# Substitutions in a nanobody against a bacterial thioesterase domain-containing protein

The target is a bacterial thioesterase domain-containing protein: MAPGTLIENLGIEIVEIRDDALVGRMPVDHRSVQPAGVLHGGASVALAETLASWAGYLAVDRERFHVVGMEINANHLRPISSGWVIGTVTAINVGRRVHVWEIRIADEAGRLVCVSRCTLAVIEQRSTYATPDARA

The starting nanobody, numbered sequentially like the target, is: EVQLVESGGGLVQPGGSLTLSCAASGFTLSNYAMAWYRQAPGKKRELVAFIFQNDGANYMDSVKGRFTISRDNAKNSVYLQMNSLRAEDTAVYYCAAISQGSFRQSWGQGTLVTVSS

Co-folded model of the target and the binder:
Amino acid sequence: MAPGTLIENLGIEIVEIRDDALVGRMPVDHRSVQPAGVLHGGASVALAETLASWAGYLAVDRERFHVVGMEINANHLRPISSGWVIGTVTAINVGRRVHVWEIRIADEAGRLVCVSRCTLAVIEQRSTYATPDARA
Amino acid sequence: EVQLVESGGGLVQPGGSLTLSCAASGFTLSNYAMAWYRQAPGKKRELVAFIFQNDGANYMDSVKGRFTISRDNAKNSVYLQMNSLRAEDTAVYYCAAISQGSFRQSWGQGTLVTVSS
Repeated sequence: MAPGTLIENLGIEIVEIRDDALVGRMPVDHRSVQPAGVLHGGASVALAETLASWAGYLAVDRERFHVVGMEINANHLRPISSGWVIGTVTAINVGRRVHVWEIRIADEAGRLVCVSRCTLAVIEQRSTYATPDARA
Repeated sequence: EVQLVESGGGLVQPGGSLTLSCAASGFTLSNYAMAWYRQAPGKKRELVAFIFQNDGANYMDSVKGRFTISRDNAKNSVYLQMNSLRAEDTAVYYCAAISQGSFRQSWGQGTLVTVSS
């Protein structure tokens, strides 16, 4: 857990690591709902960006590189008002300078809540900067 | 050849503590994200704790506040401190290293933790 961060505030966690995917989850509660009581689309995007950033961090040589978000898009497909959403991030393209990640967010029954694509830039680390806290 | 060897398992009473260790050889542990998994009889293996290369950590809900994952790069080892143990924590615990550039994992042989009065 990274205290004092959006990740902590939203309760975002890694729950599974597969050969080709990273799986995380986020509770749907007072921290993440919008005024009508359903999951805020922006909270889904925060989960998606977090998963993409974690996947990108795992995919690079951290002594030489870090990743930063460039673009994220999302389609919100189904409302949800309680329980958990489960996000699965998989690679579209993991290039030397640019990564593109797909994130599919589903409810506990496996129904699709949000689909997202996140583009990361791969940036060289410099010895004069502390190694960044890579937590998204 | 990557090798991971877990140790520190055993029999402990509910409410007790154990520290699991995982010694790595054949690779430099500081370059890898590391995880502890557990598998109870008849259950699938589940992620317990995960530590990024920069020491950021993530835990499953049922162990938060009770377990702490850490690494010691000088000893090429990762640890799981388990406090306030419960019967449902009984399992074989596995250390895993997550490959760079993929999510493939290399596992150790496991160490048995039994929580029983």

Every structure and every change in binding here is predicted rather than measured.

## CDR2 and CDR3 along the target's strand

The first step is N58D in CDR2, and the variant's affinity probably sinks below that of the starting design, our first template. The binder's Asn58 lies against target Glu13 and Ile14 and hydrogen-bonds to the Ile14 backbone. Aspartate keeps that bond but loses the packing on Ile14, and its negative charge may be unwelcome beside Glu13.

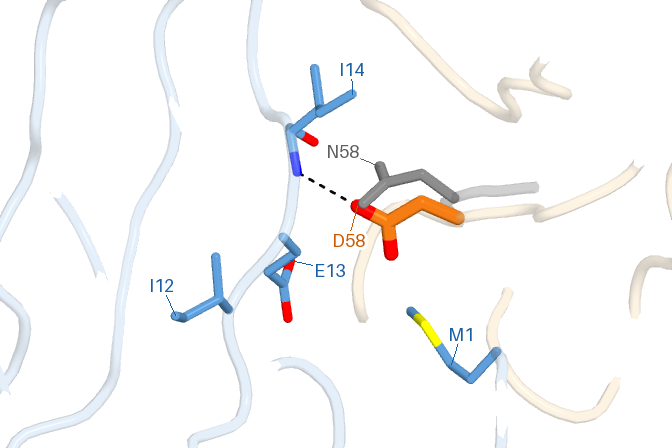
N58D near target Glu13 and Ile14, with the old side chain gray, the new one orange and target residues blue. Each close-up shows one of several predicted models, with close polar atoms joined by dashes; the text goes by what most predictions agree on, which may be fewer bonds.

The binder with I98W and Q105R, both in CDR3, should bind more avidly than the template. Ile98 touches only target Ile17, whereas tryptophan also reaches Leu58 on a helix. Arg105 keeps glutamine's hydrogen bond to the Ile17 backbone, trades packing on Ile17 for target Arg18, and forms a salt bridge with target Asp19.

The pose shifts too. Binder Tyr32 meets target Glu63, binder Tyr37 bonds to the Ile17 backbone, and binder Gln53 bonds to target Tyr57, while binder Leu47 and Phe52 give up some packing. This step cannot divide the credit between the substitutions, and both enter the template.

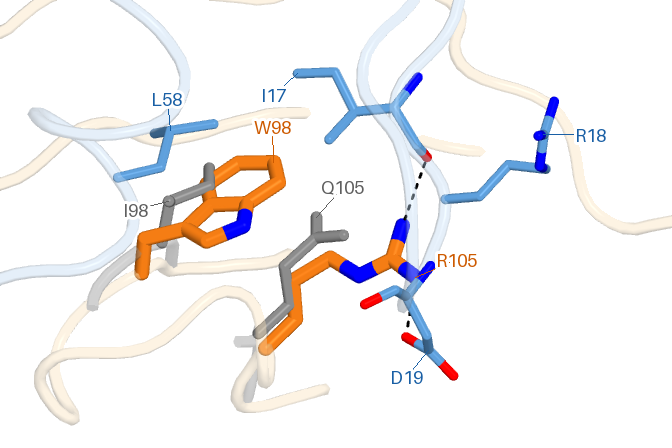
I98W and Q105R with target Ile17, Arg18, Asp19 and Leu58, the old binder laid onto the new pose.

## The aromatic residues of CDR3

Swapped into the template, W98Y is predicted to impair binding severely. Tyrosine still touches target Ile17 but misses Leu58, and the newly acquired interactions of binder Tyr32 and Gln53 disappear. Tryptophan's broader ring system seems better shaped to span strand and helix, and it stays.

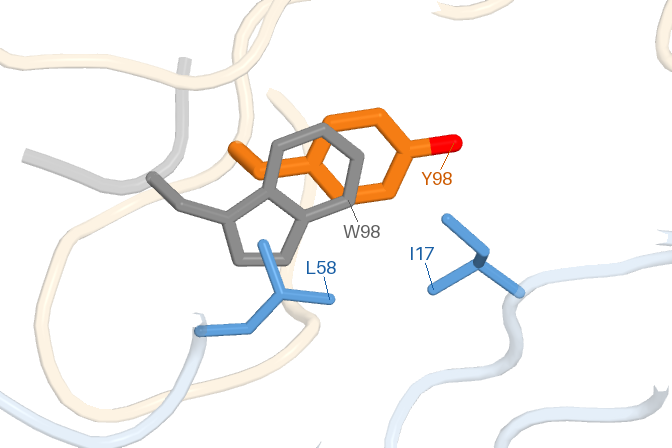
W98Y beside target Ile17 and Leu58.

The F103Y variant's affinity is expected to fall far below the template's. The binder's Phe103 nestles among target Asp19, Asp20, Ala21, Ala55, Leu58 and Trp101. With tyrosine, the binder cannot be placed reliably, so we can only infer that this partly hydrophobic pocket has no room or partner for a hydroxyl.

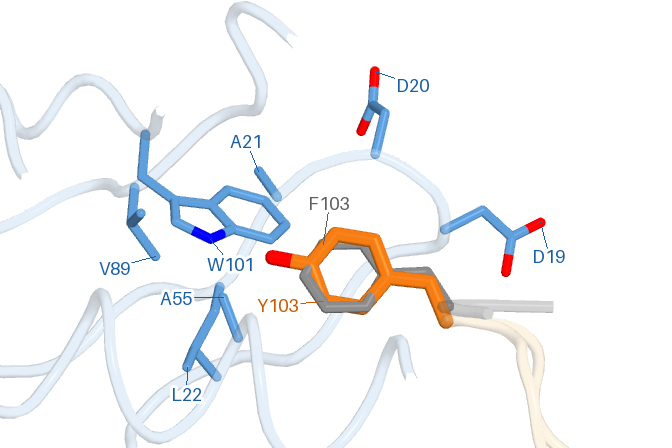
F103Y among target Asp19, Ala21, Leu22, Ala55 and Trp101.

## CDR1 and CDR2 against the helix

The binder with F52A should bind about as avidly as the template. Phe52 in CDR2 rests on target Ile14 and Trp54, while alanine only grazes target Tyr57. Hydrogen bonds from binder Gln53 to Tyr57 and from binder Ala57 to target Met1 also go. The contacts do not explain why these losses cost so little. The template keeps Phe52.

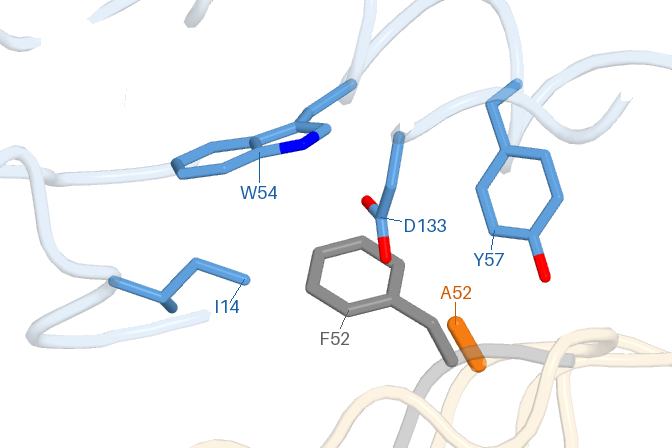
F52A near target Ile14, Trp54 and Tyr57.

In CDR1, A33Y greatly weakens predicted binding. Alanine sits against target Tyr57, and tyrosine extends to Leu58 as well. However, binder Tyr32 leaves target Glu63, and binder Gln53 loses a hydrogen bond to Tyr57. The larger side chain may win its contact by displacing its neighbors.

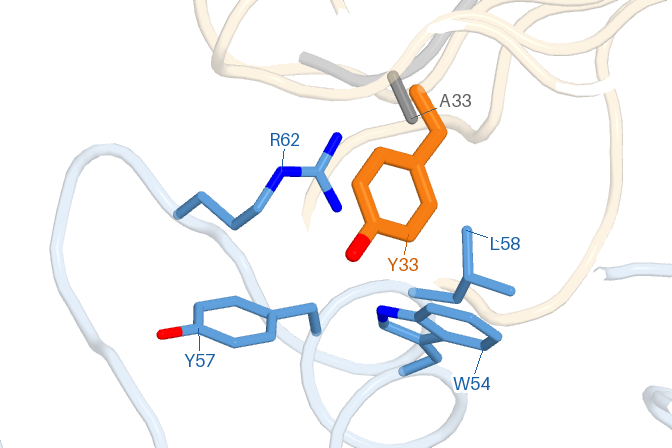
A33Y with target Trp54, Tyr57, Leu58 and Arg62.

## Polar contacts in CDR3 and CDR2

The R105L variant's computed affinity drops far below the template's. Leucine's side chain can supply neither arginine's salt bridge to target Asp19 nor a hydrogen bond to the target's Ile17 backbone. That is a plausible cause, although the variant gives no dependable pose to check it against.

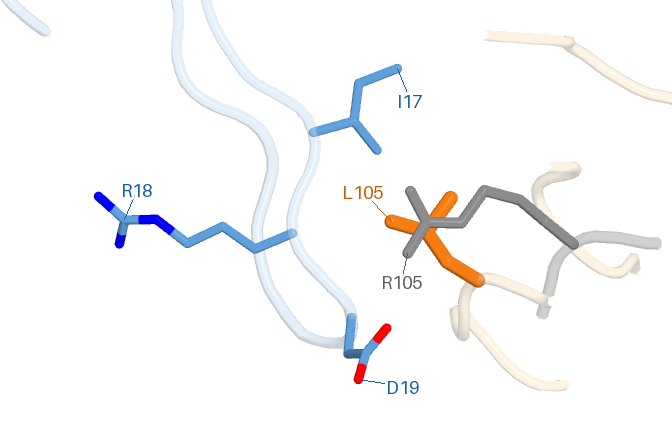
R105L beside target Ile17, Arg18 and Asp19.

With Q53R, the binder should hold the target less tightly than the template does. Gln53 hydrogen-bonds to target Tyr57 and Arg62. Arginine still leans on Tyr57, but it loses those bonds and brings a positive charge close to Arg62, which probably repels it.

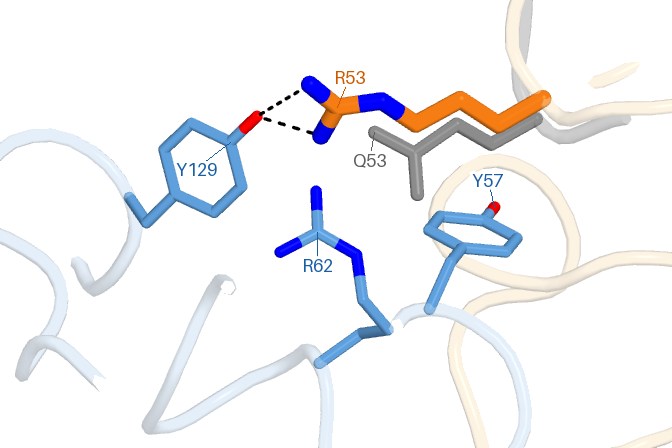
Q53R near target Tyr57 and Arg62.

## The tip of CDR2

Introducing G56T is predicted to impair binding. The binder's Gly56 just brushes target Met1, while threonine settles against Met1 and Ala2. The added contact does not explain the loss; perhaps the turn needs glycine's backbone freedom.

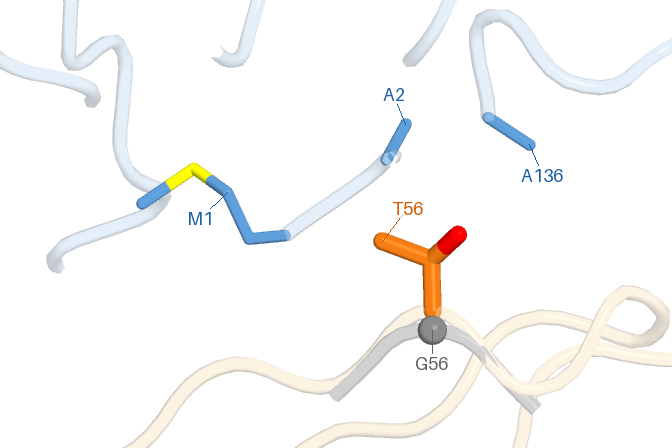
G56T near target Met1 and Ala2.

The N54W variant's modelled affinity rises above the template's. The binder's Asn54 has no lasting contact in the template, whereas tryptophan reaches target Tyr57. Contact between these aromatic side chains plausibly outweighs the loss of packing between binder Phe103 and target Trp101. N54W joins the template.

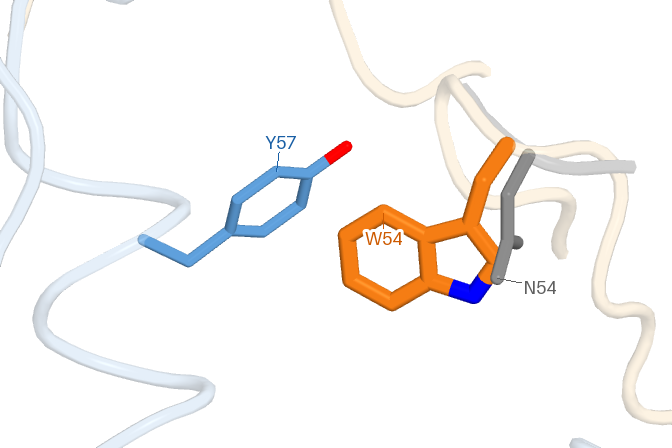
N54W beside target Tyr57.

## Across the strand and helix

The binder with N58V and R105Y should bind far less avidly than the template. Asn58 and Arg105 hydrogen-bond to the target backbone at Ile14 and Ile17, respectively, and Arg105 pairs with target Asp19. No trustworthy pose emerges for the variant. Losing the salt bridge would fit the R105L result, but valine's share is unknown.

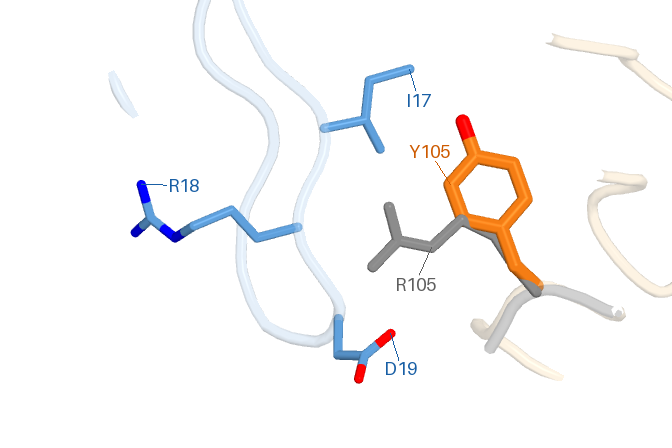
R105Y with target Ile17, Arg18 and Asp19, the variant laid onto the template's pose.

Together, A33W and F52W sharply reduce predicted binding. Binder position 33 expands from target Tyr57 to Ile17, Trp54 and Leu58 as well, while position 52 keeps target Trp54 and exchanges Tyr57 for Ile14. New backbone hydrogen bonds form, but binder Asn31 and Tyr32 let go of target Glu63. As with A33Y, bulk may displace CDR1, though neither substitution is isolated here.

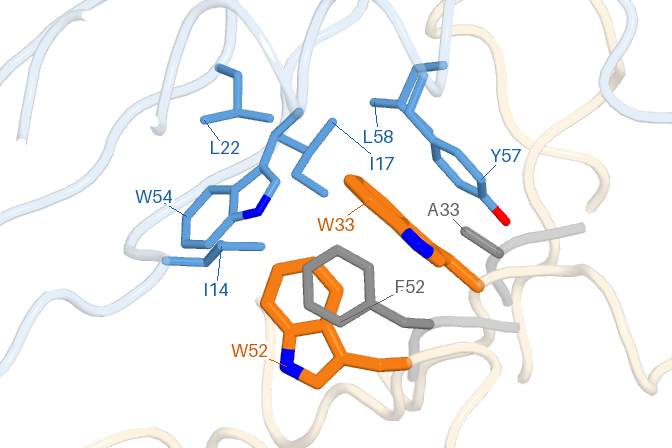
A33W and F52W among target Ile14, Ile17, Trp54, Tyr57 and Leu58.

The F103H variant's affinity is predicted to sink far below the template's. Binder Phe103 now contacts the target from Asp19 through Leu22, along with Ala55 and Leu58. Histidine leaves the binder's placement uncertain. Since tyrosine also fares badly, the pocket appears to prefer a ring without polar groups.

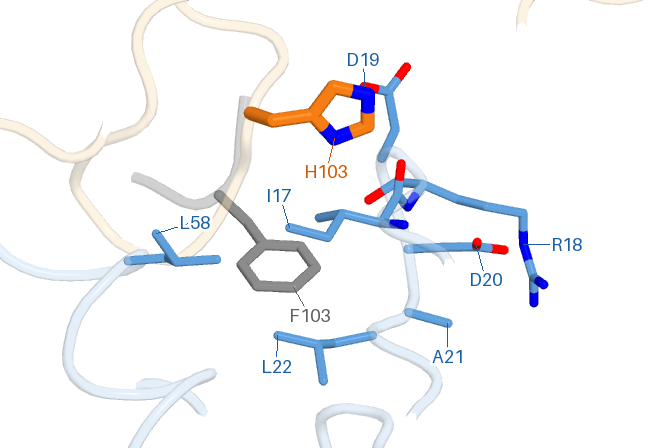
F103H near target Asp19, Ala21, Leu22 and Leu58, the variant laid onto the template's pose.

The binder with N58F should grip the target more firmly than the template does. Phenylalanine gives up asparagine's hydrogen bond to target Ile14, but stays against that residue and adds target Met1, Glu13 and Trp54. Binder Phe103 also gains target Ala59. Burying more nonpolar surface seems to repay the lost bond, and N58F is carried forward.

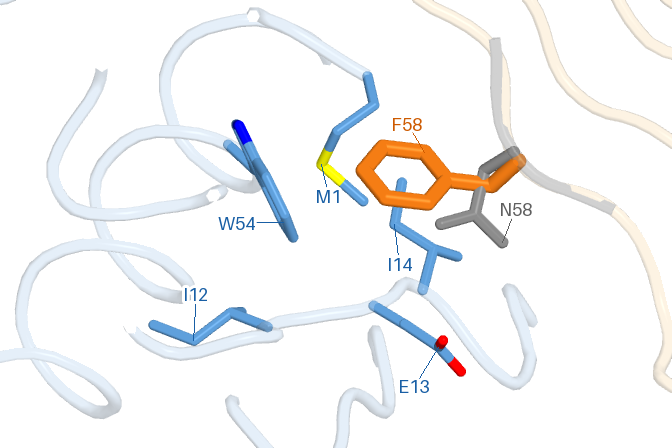
N58F among target Met1, Glu13, Ile14 and Trp54.

Placed in this template, W98V weakens computed binding. Valine loses target Leu58 and scarcely reaches Ile17. Binder Ala33 and Gln53 lose interactions with target Tyr57, although binder Phe52 and Gln53 gain packing elsewhere. The span from Ile17 to Leu58 again looks valuable, but size alone cannot explain why tyrosine costs more in its earlier template.

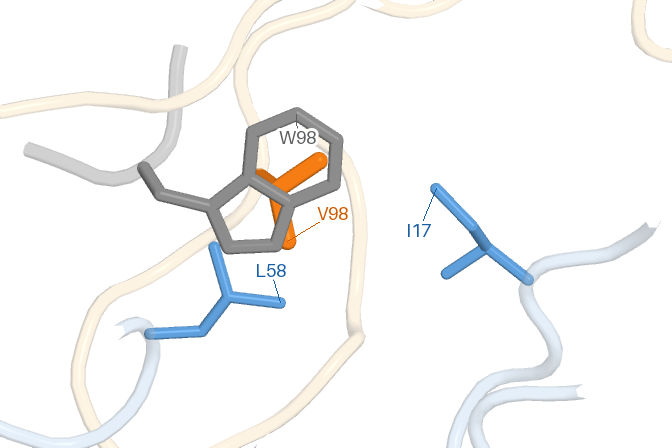
W98V beside target Ile17 and Leu58.

With F58N and R105Q, both returns to starting residues, expected affinity falls far below the template's. Asn58 regains its bond to the target's Ile14 backbone but loses target Met1 and Trp54. Gln105 merely skims target Ile17 and Asp19, without arginine's hydrogen bond or salt bridge. Binder Ala33 and Gln53 lose contacts too. The N58F step suggests that position 58 accounts for part of the drop.

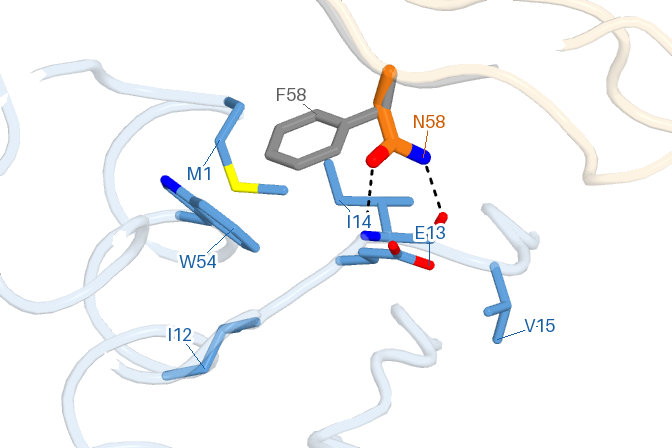
F58N near target Met1, Glu13, Ile14 and Trp54.

The binder with N31V and F50Y should bind much less avidly than the template. Asn31 in CDR1 touches target Glu63, and Phe50 in CDR2 covers target Ile14, Ile17 and Leu58. A hydroxyl may be costly in that hydrophobic patch, but with paired substitutions and no reliable pose, the cause remains open.

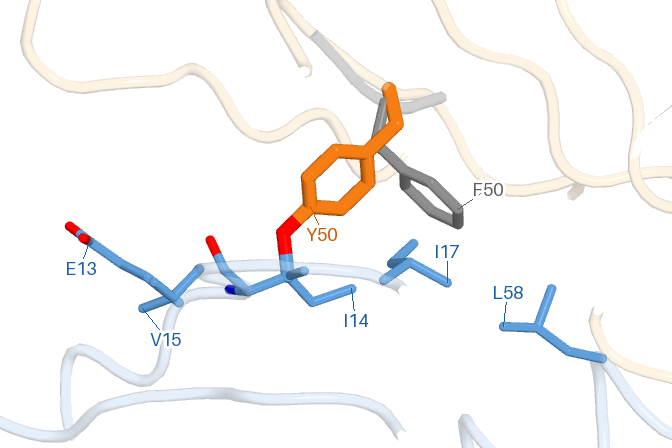
F50Y among target Ile14, Ile17 and Leu58.

## The interface as a whole

The best design carries N54W, N58F, I98W and Q105R. Its interface is modelled with confidence, and it is predicted to bind far better than the starting nanobody.

Its sequence is: EVQLVESGGGLVQPGGSLTLSCAASGFTLSNYAMAWYRQAPGKKRELVAFIFQWDGAFYMDSVKGRFTISRDNAKNSVYLQMNSLRAEDTAVYYCAAWSQGSFRRSWGQGTLVTVSS

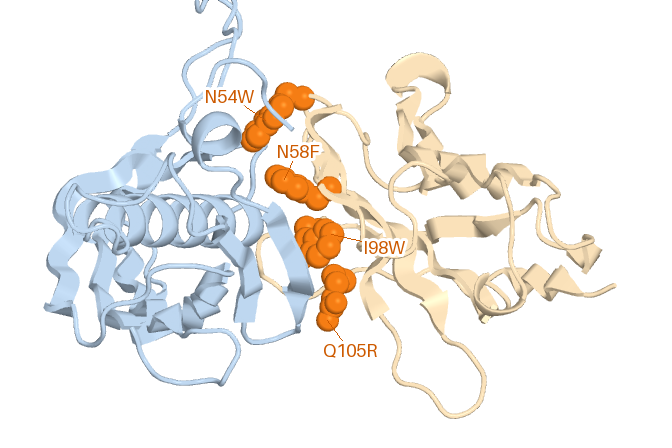
The final complex, with the target pale blue, the binder pale orange and side chains that differ from the start as orange spheres.

The predictions favor aromatic side chains over the hydrophobic surface between the target's strand and helix. On the binder, that means Trp98 spanning target Ile17 and Leu58, Phe58 against target Ile14 and Trp54, and Phe103 beside target Ala21 and Ala55. Binder Phe50 shares this surface, though it is never changed alone. Tryptophan at binder position 54 helps beside target Tyr57, while the ring at 52 seems dispensable in the template where it is removed.

Around this core, the predictions favor arginine at binder position 105 for target Asp19 and the Ile17 backbone, neutral glutamine at 53 for target Tyr57 and Arg62, and small residues at 33 and 56. They disfavor polar rings at 103, smaller side chains at 98, a negative charge at 58 and a positive one at 53. Added bulk seems to pay only where the neighboring loops can accommodate it.